# Side-chain swaps in a nanobody against NusB

The target is the transcription antitermination protein NusB from Chlamydiota.

Target sequence: MAIPQQKMRELVFQMLYSHDVGHVNETDMVAFLMAELSVTRQAVKQAQERVRQLLTHQTEIDALITQNTSSYEFDRIHSVERNVLRLGVFELLYDDAIPPKVAIAEALRLAKKFGSPESVSFVNAIIDGIYQKSAPKQQPD

Starting nanobody sequence: QLQLVESGGGLVQAGGSMRLSCAASRNFFFVEYGWHRQAPGKQRELVAKILLDVTFYADSVKGRFTISRDNTKNTVYLQMNSLKVEDTAVYYCAANLLRTTITYWGQGTQVTVSS

The predicted pose of the binder on its target:
């Protein structure tokens, strides 16, 4: 039933990526993910619920990414990077079960696994920038 | 305990301007501040919100209202310009603690726009 959080993140990321890049048949996507990641249907349903929760905040998340992406329009961000950032920002801002630095570290792990070295640097700059605005010292203006 | 205290409301002529203030009792991180309003007989509606350095506005107030925050004073402002009679409502400050999903509300301040 319970799968490791890292595998759950990969499942959620791949769902976000699939929704973003194409018209994927939901049933086929579920079957593919169950086989590819060796997860149960129950785990896939949990990931689908996390995707749904994330998407209720998509406007805010995408706006924050865009604000912190001085060199790119949002639509020009590569789909891997965009969806790693969506998940990372969601965990950073909206999930009290995930320590902020864990959310950042996991975003970088996903960028490394599914992207390129350039993806890791890009994701790091954006998510750390959002983190610095949301927490630590005196809140900046 | 987070407390939010609104001020700055009152009576204003249509076309006029008014600035609302919302003082938070302490500094918070991972917080979204917002202004909501409730006209008589209507549901409370979002007017504007600020998430870090990103702002959002209801279509009915875009271009006329500006939300801002001063973190050194733990204060959120709503600058309202070109006021219309339809803007008449009780205005509430809200602080949404994002990570816990707890929302704190102020007691509200009346804004009345006369024609």
């Amino acid at each position: 039933m319970a799968i490791p959080q890292q595998k759950m993140r990969e499942l959620v990321f791949q769902m976000l990526y699939s929704h973003d890049v194409g018209h994927v048949n939901e049933t086929d996507m579920v079957a593919f993910l169950m086989a590819e990641l060796s997860v149960t249907r129950q785990a896939v349903k949990q990931a689908q619920e996390r995707v749904r929760q994330l998407l209720t905040h998509q406007t805010e998340i995408d706006a924050l990414i865009t604000q912190n992406t001085s060199s790119y329009e949002f639509d020009r961000i590569h789909s891997v990077e965009r969806n790693v950032l969506r998940l990372g920002v969601f965990e950073l801002l909206y999930d009290d079960a995930i320590p902020p630095k864990v959310a950042i570290a996991e975003a970088l792990r996903l960028a490394k696994k599914f992207g390129s070295p350039e993806s890791v640097s890009f994701v790091n700059a954006i998510i750390d920038g959002i983190y610095q605005k949301s927490a630590p010292k005196q809140q900046p203006d | 305990q987070l407390q939010l205290v609104e001020s700055g409301g009152g009576l204003v002529q249509a076309g006029g301007s008014m600035r609302l203030s919302c003082a938070a009792s302490r500094n918070f991180f991972f917080v979204e501040y917002g202004w909501h309003r409730q006209a008589p007989g209507k549901q409370r509606e979002l007017v504007a919100k600020i998430l870090l350095d990103v702002t959002f506005y209801a279509d009915s107030v875009k271009g006329r209202f500006t939300i801002s925050r001063d973190n050194t004073k733990n204060t959120v402002y709503l600058q309202m310009n070109s006021l219309k009679v339809e803007d008449t409502a009780v205005y509430y400050c809200a602080a949404n603690l994002l990570r816990t999903t707890i929302t704190y509300w102020g007691q509200g301040t009346q804004v009345t726009v006369s024609s």

All structures and binding effects described here are predicted by computation, and none has been measured.

## Phenylalanine 29 to alanine

In the binder's CDR1 loop, Phe29 rests against the target's Ala135. With alanine here, predicted binding is much higher than for the starting design.

Ala29 keeps that contact, so the contacts alone do not explain the gain. The ring may simply be more bulk than the site accommodates. This candidate becomes the reference, the design on which further swaps are made and judged.

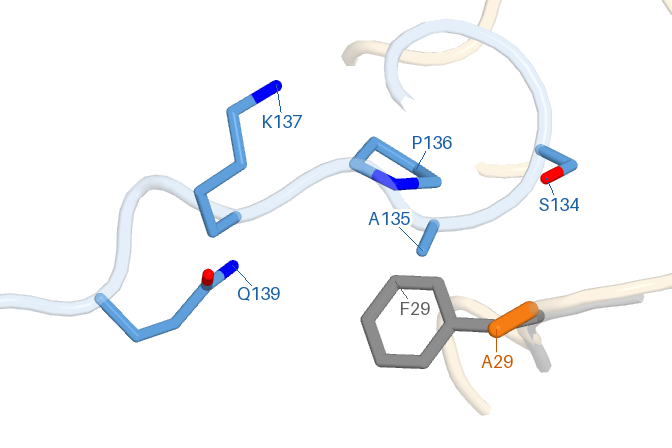
Phenylalanine 29 to alanine near target Ser134, Ala135 and Pro136, with the old side chain gray, the new one orange and target residues blue. Throughout, dashed lines are the polar contacts of just the one model drawn; the discussion ignores those that don't recur across predictions.

## Leucine 51 to isoleucine, aspartate 53 to glycine

In the binder's CDR2, Leu51 touches target Glu60 and Leu64, while Asp53 lies against target Gln67 and forms a salt bridge with Lys133. This candidate's modelled affinity appears far lower than the reference's.

Ile51 retains only Glu60, Gly53 has no stable partner, and binder Ala29 and Leu52 also lose contacts, although Arg99 gains a hydrogen bond. Removing the charge pair and loosening the loop are plausible causes. Neither swap is kept.

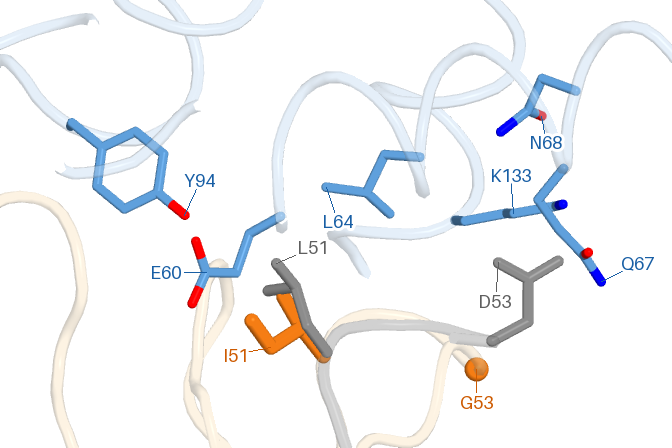
Leucine 51 to isoleucine and aspartate 53 to glycine, with target Glu60, Leu64, Gln67 and Lys133.

## Phenylalanine 56 to leucine, threonine 100 to isoleucine

Binder Phe56 covers Thr59, Glu60 and Ala63 on a target helix, and Thr100 in CDR3 grazes target Asp96. Against the reference, the candidate loses heavily on predicted affinity and is dropped.

No reliable bound arrangement emerges, so its contacts are unknown. Leucine may cover the helix less well than a flat ring, but either swap could be responsible.

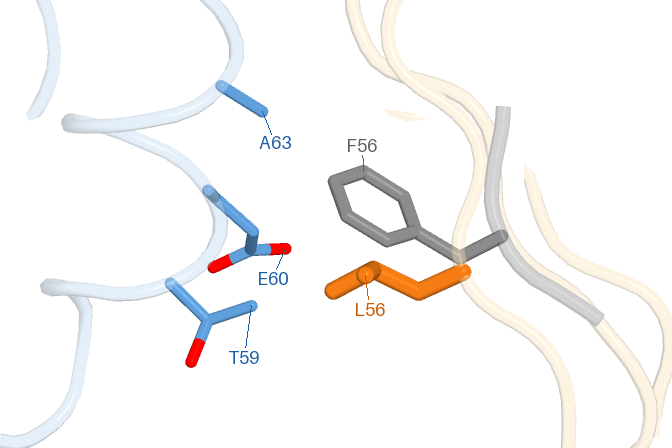
Phenylalanine 56 to leucine beside target Thr59, Glu60 and Ala63.

## Leucine 51 to arginine, arginine 99 to lysine

Binder Leu51 sits on target Glu60 and Leu64. Binder Arg99 hydrogen-bonds to the target backbone at Leu92, Asp95 and Ile98, and leans on Asp96 and Pro100. The computed effect on binding is strongly unfavorable, so the reference stands.

The candidate cannot be placed with confidence. Lysine keeps the positive charge but lacks arginine's broad, flat array of hydrogen-bond donors. A new charge beside the target's nonpolar Leu64 may also be costly.

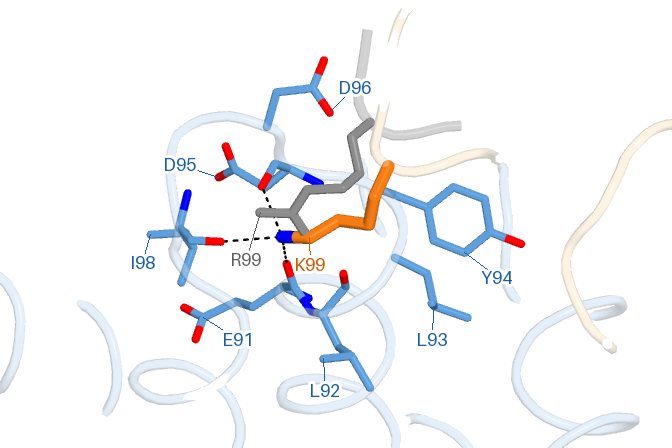
Arginine 99 to lysine, with target Leu92, Asp95, Asp96 and Ile98.

## Phenylalanine 30 to isoleucine, aspartate 53 to leucine

Binder Phe30 nestles among target Leu92, Leu93, Tyr131, Ser134 and Ala135, and its backbone hydrogen-bonds to that of Ser134. Binder Asp53 pairs with target Lys133. Versus the reference, this candidate is predicted to bind far worse, and it is discarded.

Its position on the target is uncertain. Isoleucine probably cannot fill the ring's space, and leucine cannot form a salt bridge.

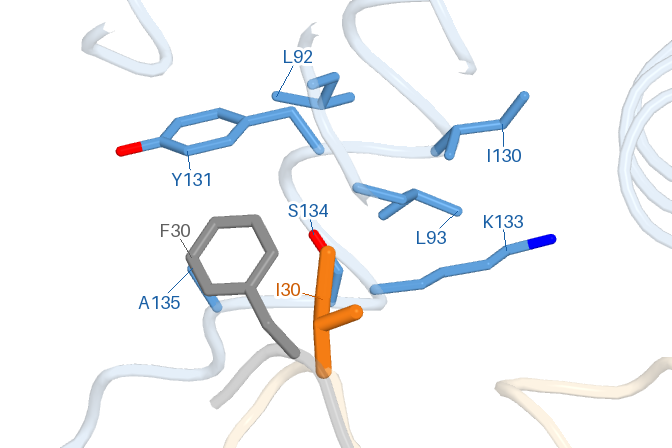
Phenylalanine 30 to isoleucine, overlaid on the reference's pose, with target Leu92, Leu93, Tyr131 and Ser134.

## Phenylalanine 30 to serine, lysine 49 to histidine

Binder Phe30 occupies the largely nonpolar patch around target Leu93, while binder Lys49 forms a salt bridge with target Glu60. For these swaps, expected binding is much lower, and neither is retained.

The model offers no dependable complex. Serine would leave the patch uncovered, and histidine, shorter than lysine and mostly neutral, is likely a poor partner for glutamate.

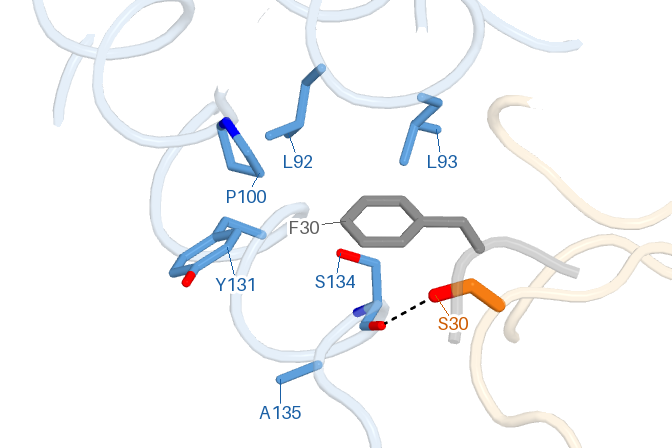
Phenylalanine 30 to serine among target Leu92, Leu93, Pro100 and Tyr131.

## Leucine 98 to proline, arginine 99 to lysine

In the binder's CDR3, Leu98 touches target Tyr94, and Arg99 grips the nearby target backbone. Computed affinity seems to fall far below that of the reference, which stays in place.

Again the bound geometry is unresolved. Both candidates with Lys99 fare badly, hinting that charge alone is insufficient. However, neither tests lysine by itself, and proline could distort the loop.

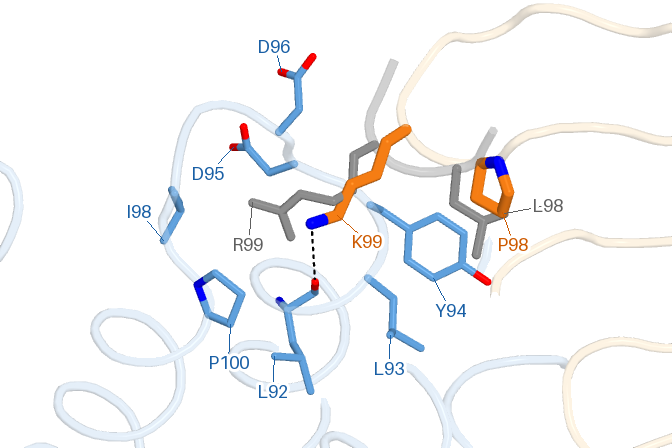
Leucine 98 to proline and arginine 99 to lysine, with target Leu92, Tyr94, Asp95 and Ile98.

## Leucine 52 to asparagine, aspartate 53 to threonine

Binder Leu52 contacts target Leu64, Lys133 and Ser134, and binder Asp53 meets target Gln67 and Lys133. The candidate loses to the reference by a wide margin in predicted affinity and is set aside.

Asn52 keeps leucine's partners and adds a hydrogen bond to Ser134, while Thr53 makes one to Gln67. Yet the salt bridge to Lys133 disappears, and binder Lys49 fits less closely against target Glu60. The new hydrogen bonds apparently cannot repay these losses.

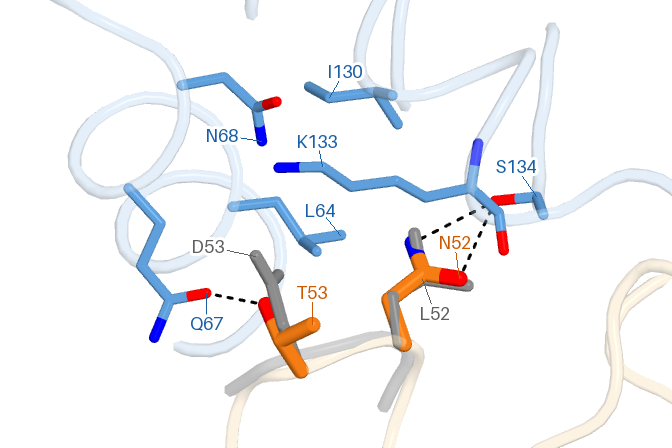
Leucine 52 to asparagine and aspartate 53 to threonine, with target Leu64, Gln67, Lys133 and Ser134.

## Leucine 51 to isoleucine, leucine 52 to asparagine

Both binder leucines touch target Leu64, with Leu51 also reaching Glu60, and Leu52 reaching Lys133 and Ser134. The predicted effect on binding is favorable, and this candidate becomes the reference.

Ile51 holds both its partners, and Asn52 hydrogen-bonds to Ser134, a plausible source of the gain. Binder Asp53 lies less snugly against Lys133 but keeps the salt bridge. Each swap appeared earlier in a losing candidate that also replaced Asp53, which suggests that position 53 drove those losses.

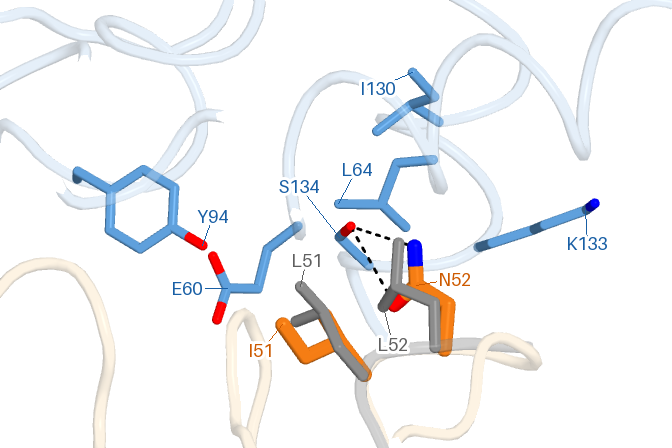
Leucine 51 to isoleucine and leucine 52 to asparagine, with target Glu60, Leu64, Lys133 and Ser134.

## Phenylalanine 28 to proline, asparagine 96 to threonine

Binder Phe28 only brushes target Pro136, and binder Asn96 has no lasting target contact. Versus the reference, the candidate binds better in the model, so both swaps carry forward.

Neither new residue steadily engages the target, though binder Asp53 regains its close fit against target Lys133. Direct contacts do not explain the gain, which may come from a change in loop shape or stiffness.

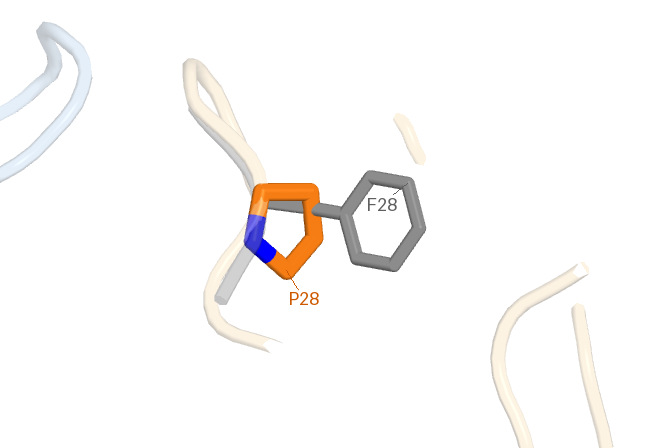
Phenylalanine 28 to proline, with no target residue near enough to draw.

## Isoleucine 51 to valine, threonine 100 to leucine

Binder Ile51 spans target Glu60 and Leu64, and binder Thr100 now rests on target Asp96. For this pair, predicted binding is much lower, leaving the reference unchanged.

Leu100 still meets Asp96, but Val51 hardly reaches Leu64. Binder Asp53 also loses its hold on target Gln67 and its close fit against Lys133. Valine may be too short, although a nonpolar leucine beside an aspartate could contribute.

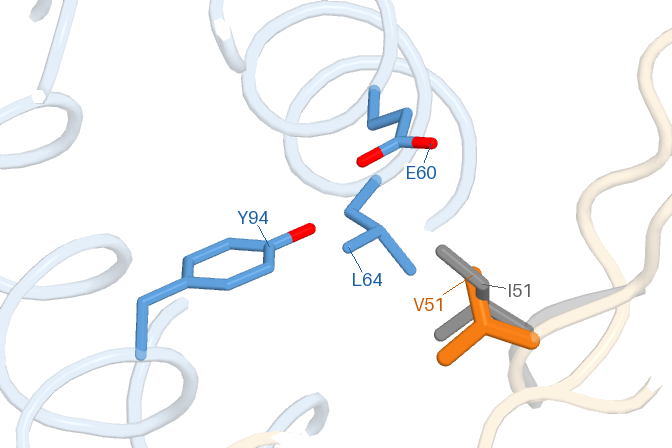
Isoleucine 51 to valine, with target Glu60, Leu64 and Tyr94.

## Phenylalanine 30 to tyrosine, threonine 100 to serine

Binder Phe30 now touches target Leu92, Leu93, Pro100, Tyr131 and Ser134, while binder Thr100 meets target Asp96. Modelled affinity appears about the same as that of the reference, which is retained.

Tyr30 trades Leu92 and Tyr131 for Ala135 and preserves the backbone hydrogen bond to Ser134. Ser100 only skims Asp96. Given the earlier isoleucine and serine candidates, an aromatic ring seems to be what matters at position 30.

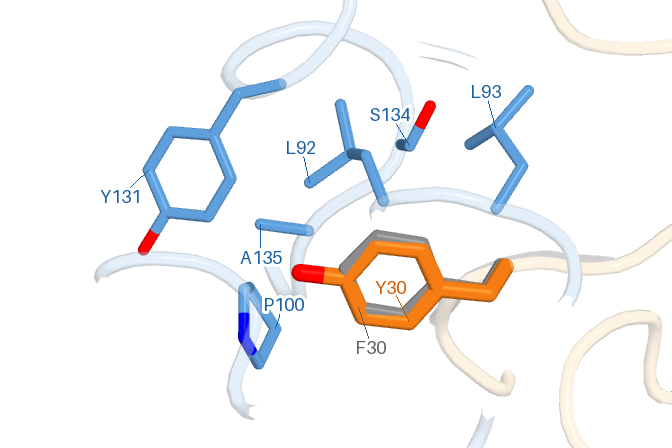
Phenylalanine 30 to tyrosine among target Leu93, Pro100, Ser134 and Ala135.

## Phenylalanine 56 to proline

The ring of binder Phe56 lies across target Thr59, Glu60 and Ala63. Against the reference, this single swap loses badly on computed affinity and is not kept.

Pro56 makes no persistent contact. Binder Asp53 also loses its hydrogen bond to target Gln67, and binder Leu98 leaves target Leu93. Beyond removing the aromatic surface, proline may disturb the backbone enough to shift the interface.

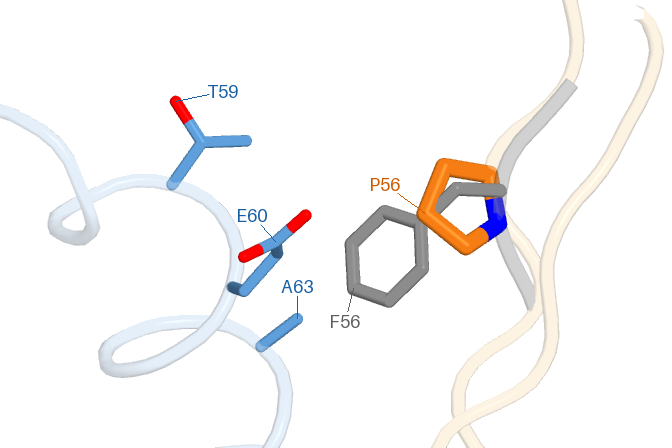
Phenylalanine 56 to proline beside target Thr59, Glu60 and Ala63.

## Valine 54 to leucine, arginine 99 to tryptophan

Binder Val54 fits against target Ala63, Leu64 and Gln67, while binder Arg99 bonds to the target backbone at Glu91, Leu92, Asp95 and Ile98. The expected effect on binding is highly unfavorable, and both swaps are dropped.

There is no trustworthy pose to inspect. Tryptophan cannot reproduce arginine's hydrogen-bond network, and leucine may crowd the helix.

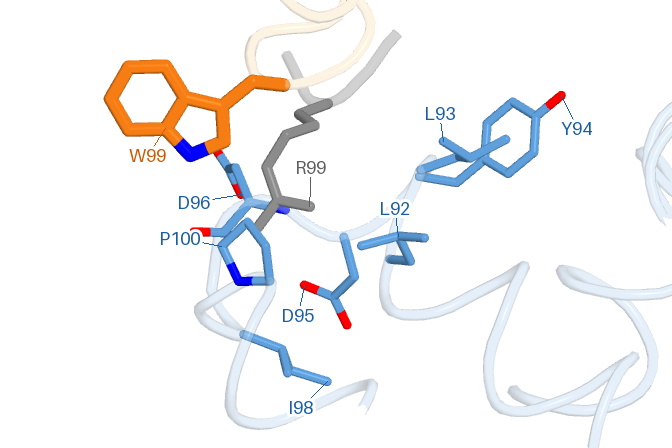
Arginine 99 to tryptophan, overlaid on the reference's pose, with target Leu92, Asp95, Asp96 and Ile98.

## Aspartate 53 to serine

Binder Asp53 hydrogen-bonds to target Gln67 and pairs with target Lys133. Versus the reference, the serine candidate is predicted to bind worse and is not adopted.

Ser53 makes only glancing contact with Gln67. This swap isolates position 53, supporting the inference that aspartate's charge and reach matter.

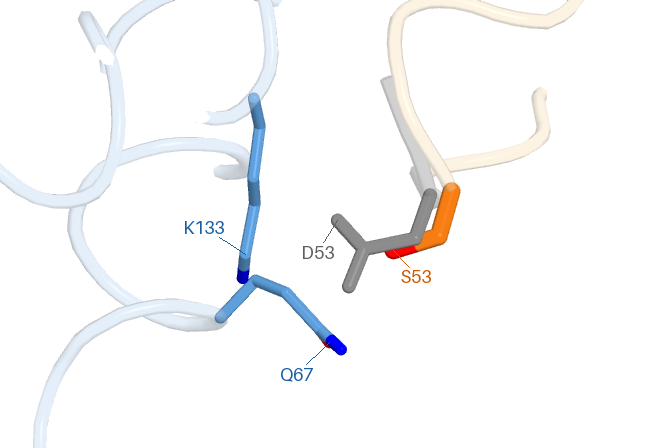
Aspartate 53 to serine, with target Gln67 and Lys133.

## The resulting design

The best design carries phenylalanine 28 to proline, phenylalanine 29 to alanine, leucine 51 to isoleucine, leucine 52 to asparagine and asparagine 96 to threonine. It is predicted to bind far better than the start, with a confidently modelled interface.

Final sequence: QLQLVESGGGLVQAGGSMRLSCAASRNPAFVEYGWHRQAPGKQRELVAKIINDVTFYADSVKGRFTISRDNTKNTVYLQMNSLKVEDTAVYYCAATLLRTTITYWGQGTQVTVSS

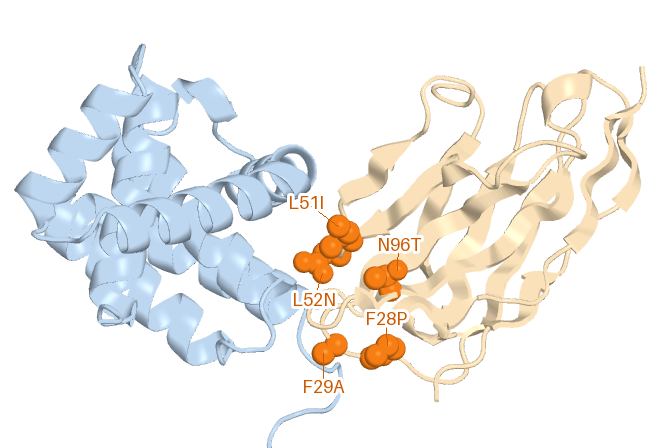
The whole final complex, with the target pale blue, the binder pale orange and side chains that differ from the start as orange spheres.

## What NusB wants from a binder

The predictions favor aromatic rings at binder positions 30 and 56, covering the target's Leu93 patch and the helix around Ala63. Medium-sized nonpolar residues, Ile51 and Val54, suit the surface around target Leu64, as binder Leu98 suits target Tyr94. Small alanine is preferred to phenylalanine at binder position 29, the only gain traced to a single swap. Binder Pro28 and Thr96 help as a pair, probably indirectly.

Among polar contacts, the predictions favor binder Arg99 against the target backbone, Asp53 opposite target Lys133, Lys49 opposite target Glu60, and Asn52 beside target Ser134. They argue against neutralizing binder position 53 or placing proline at 56. On the less direct evidence of paired swaps, they also discourage replacing Arg99 or Lys49, removing the ring at 30, and shortening or charging position 51.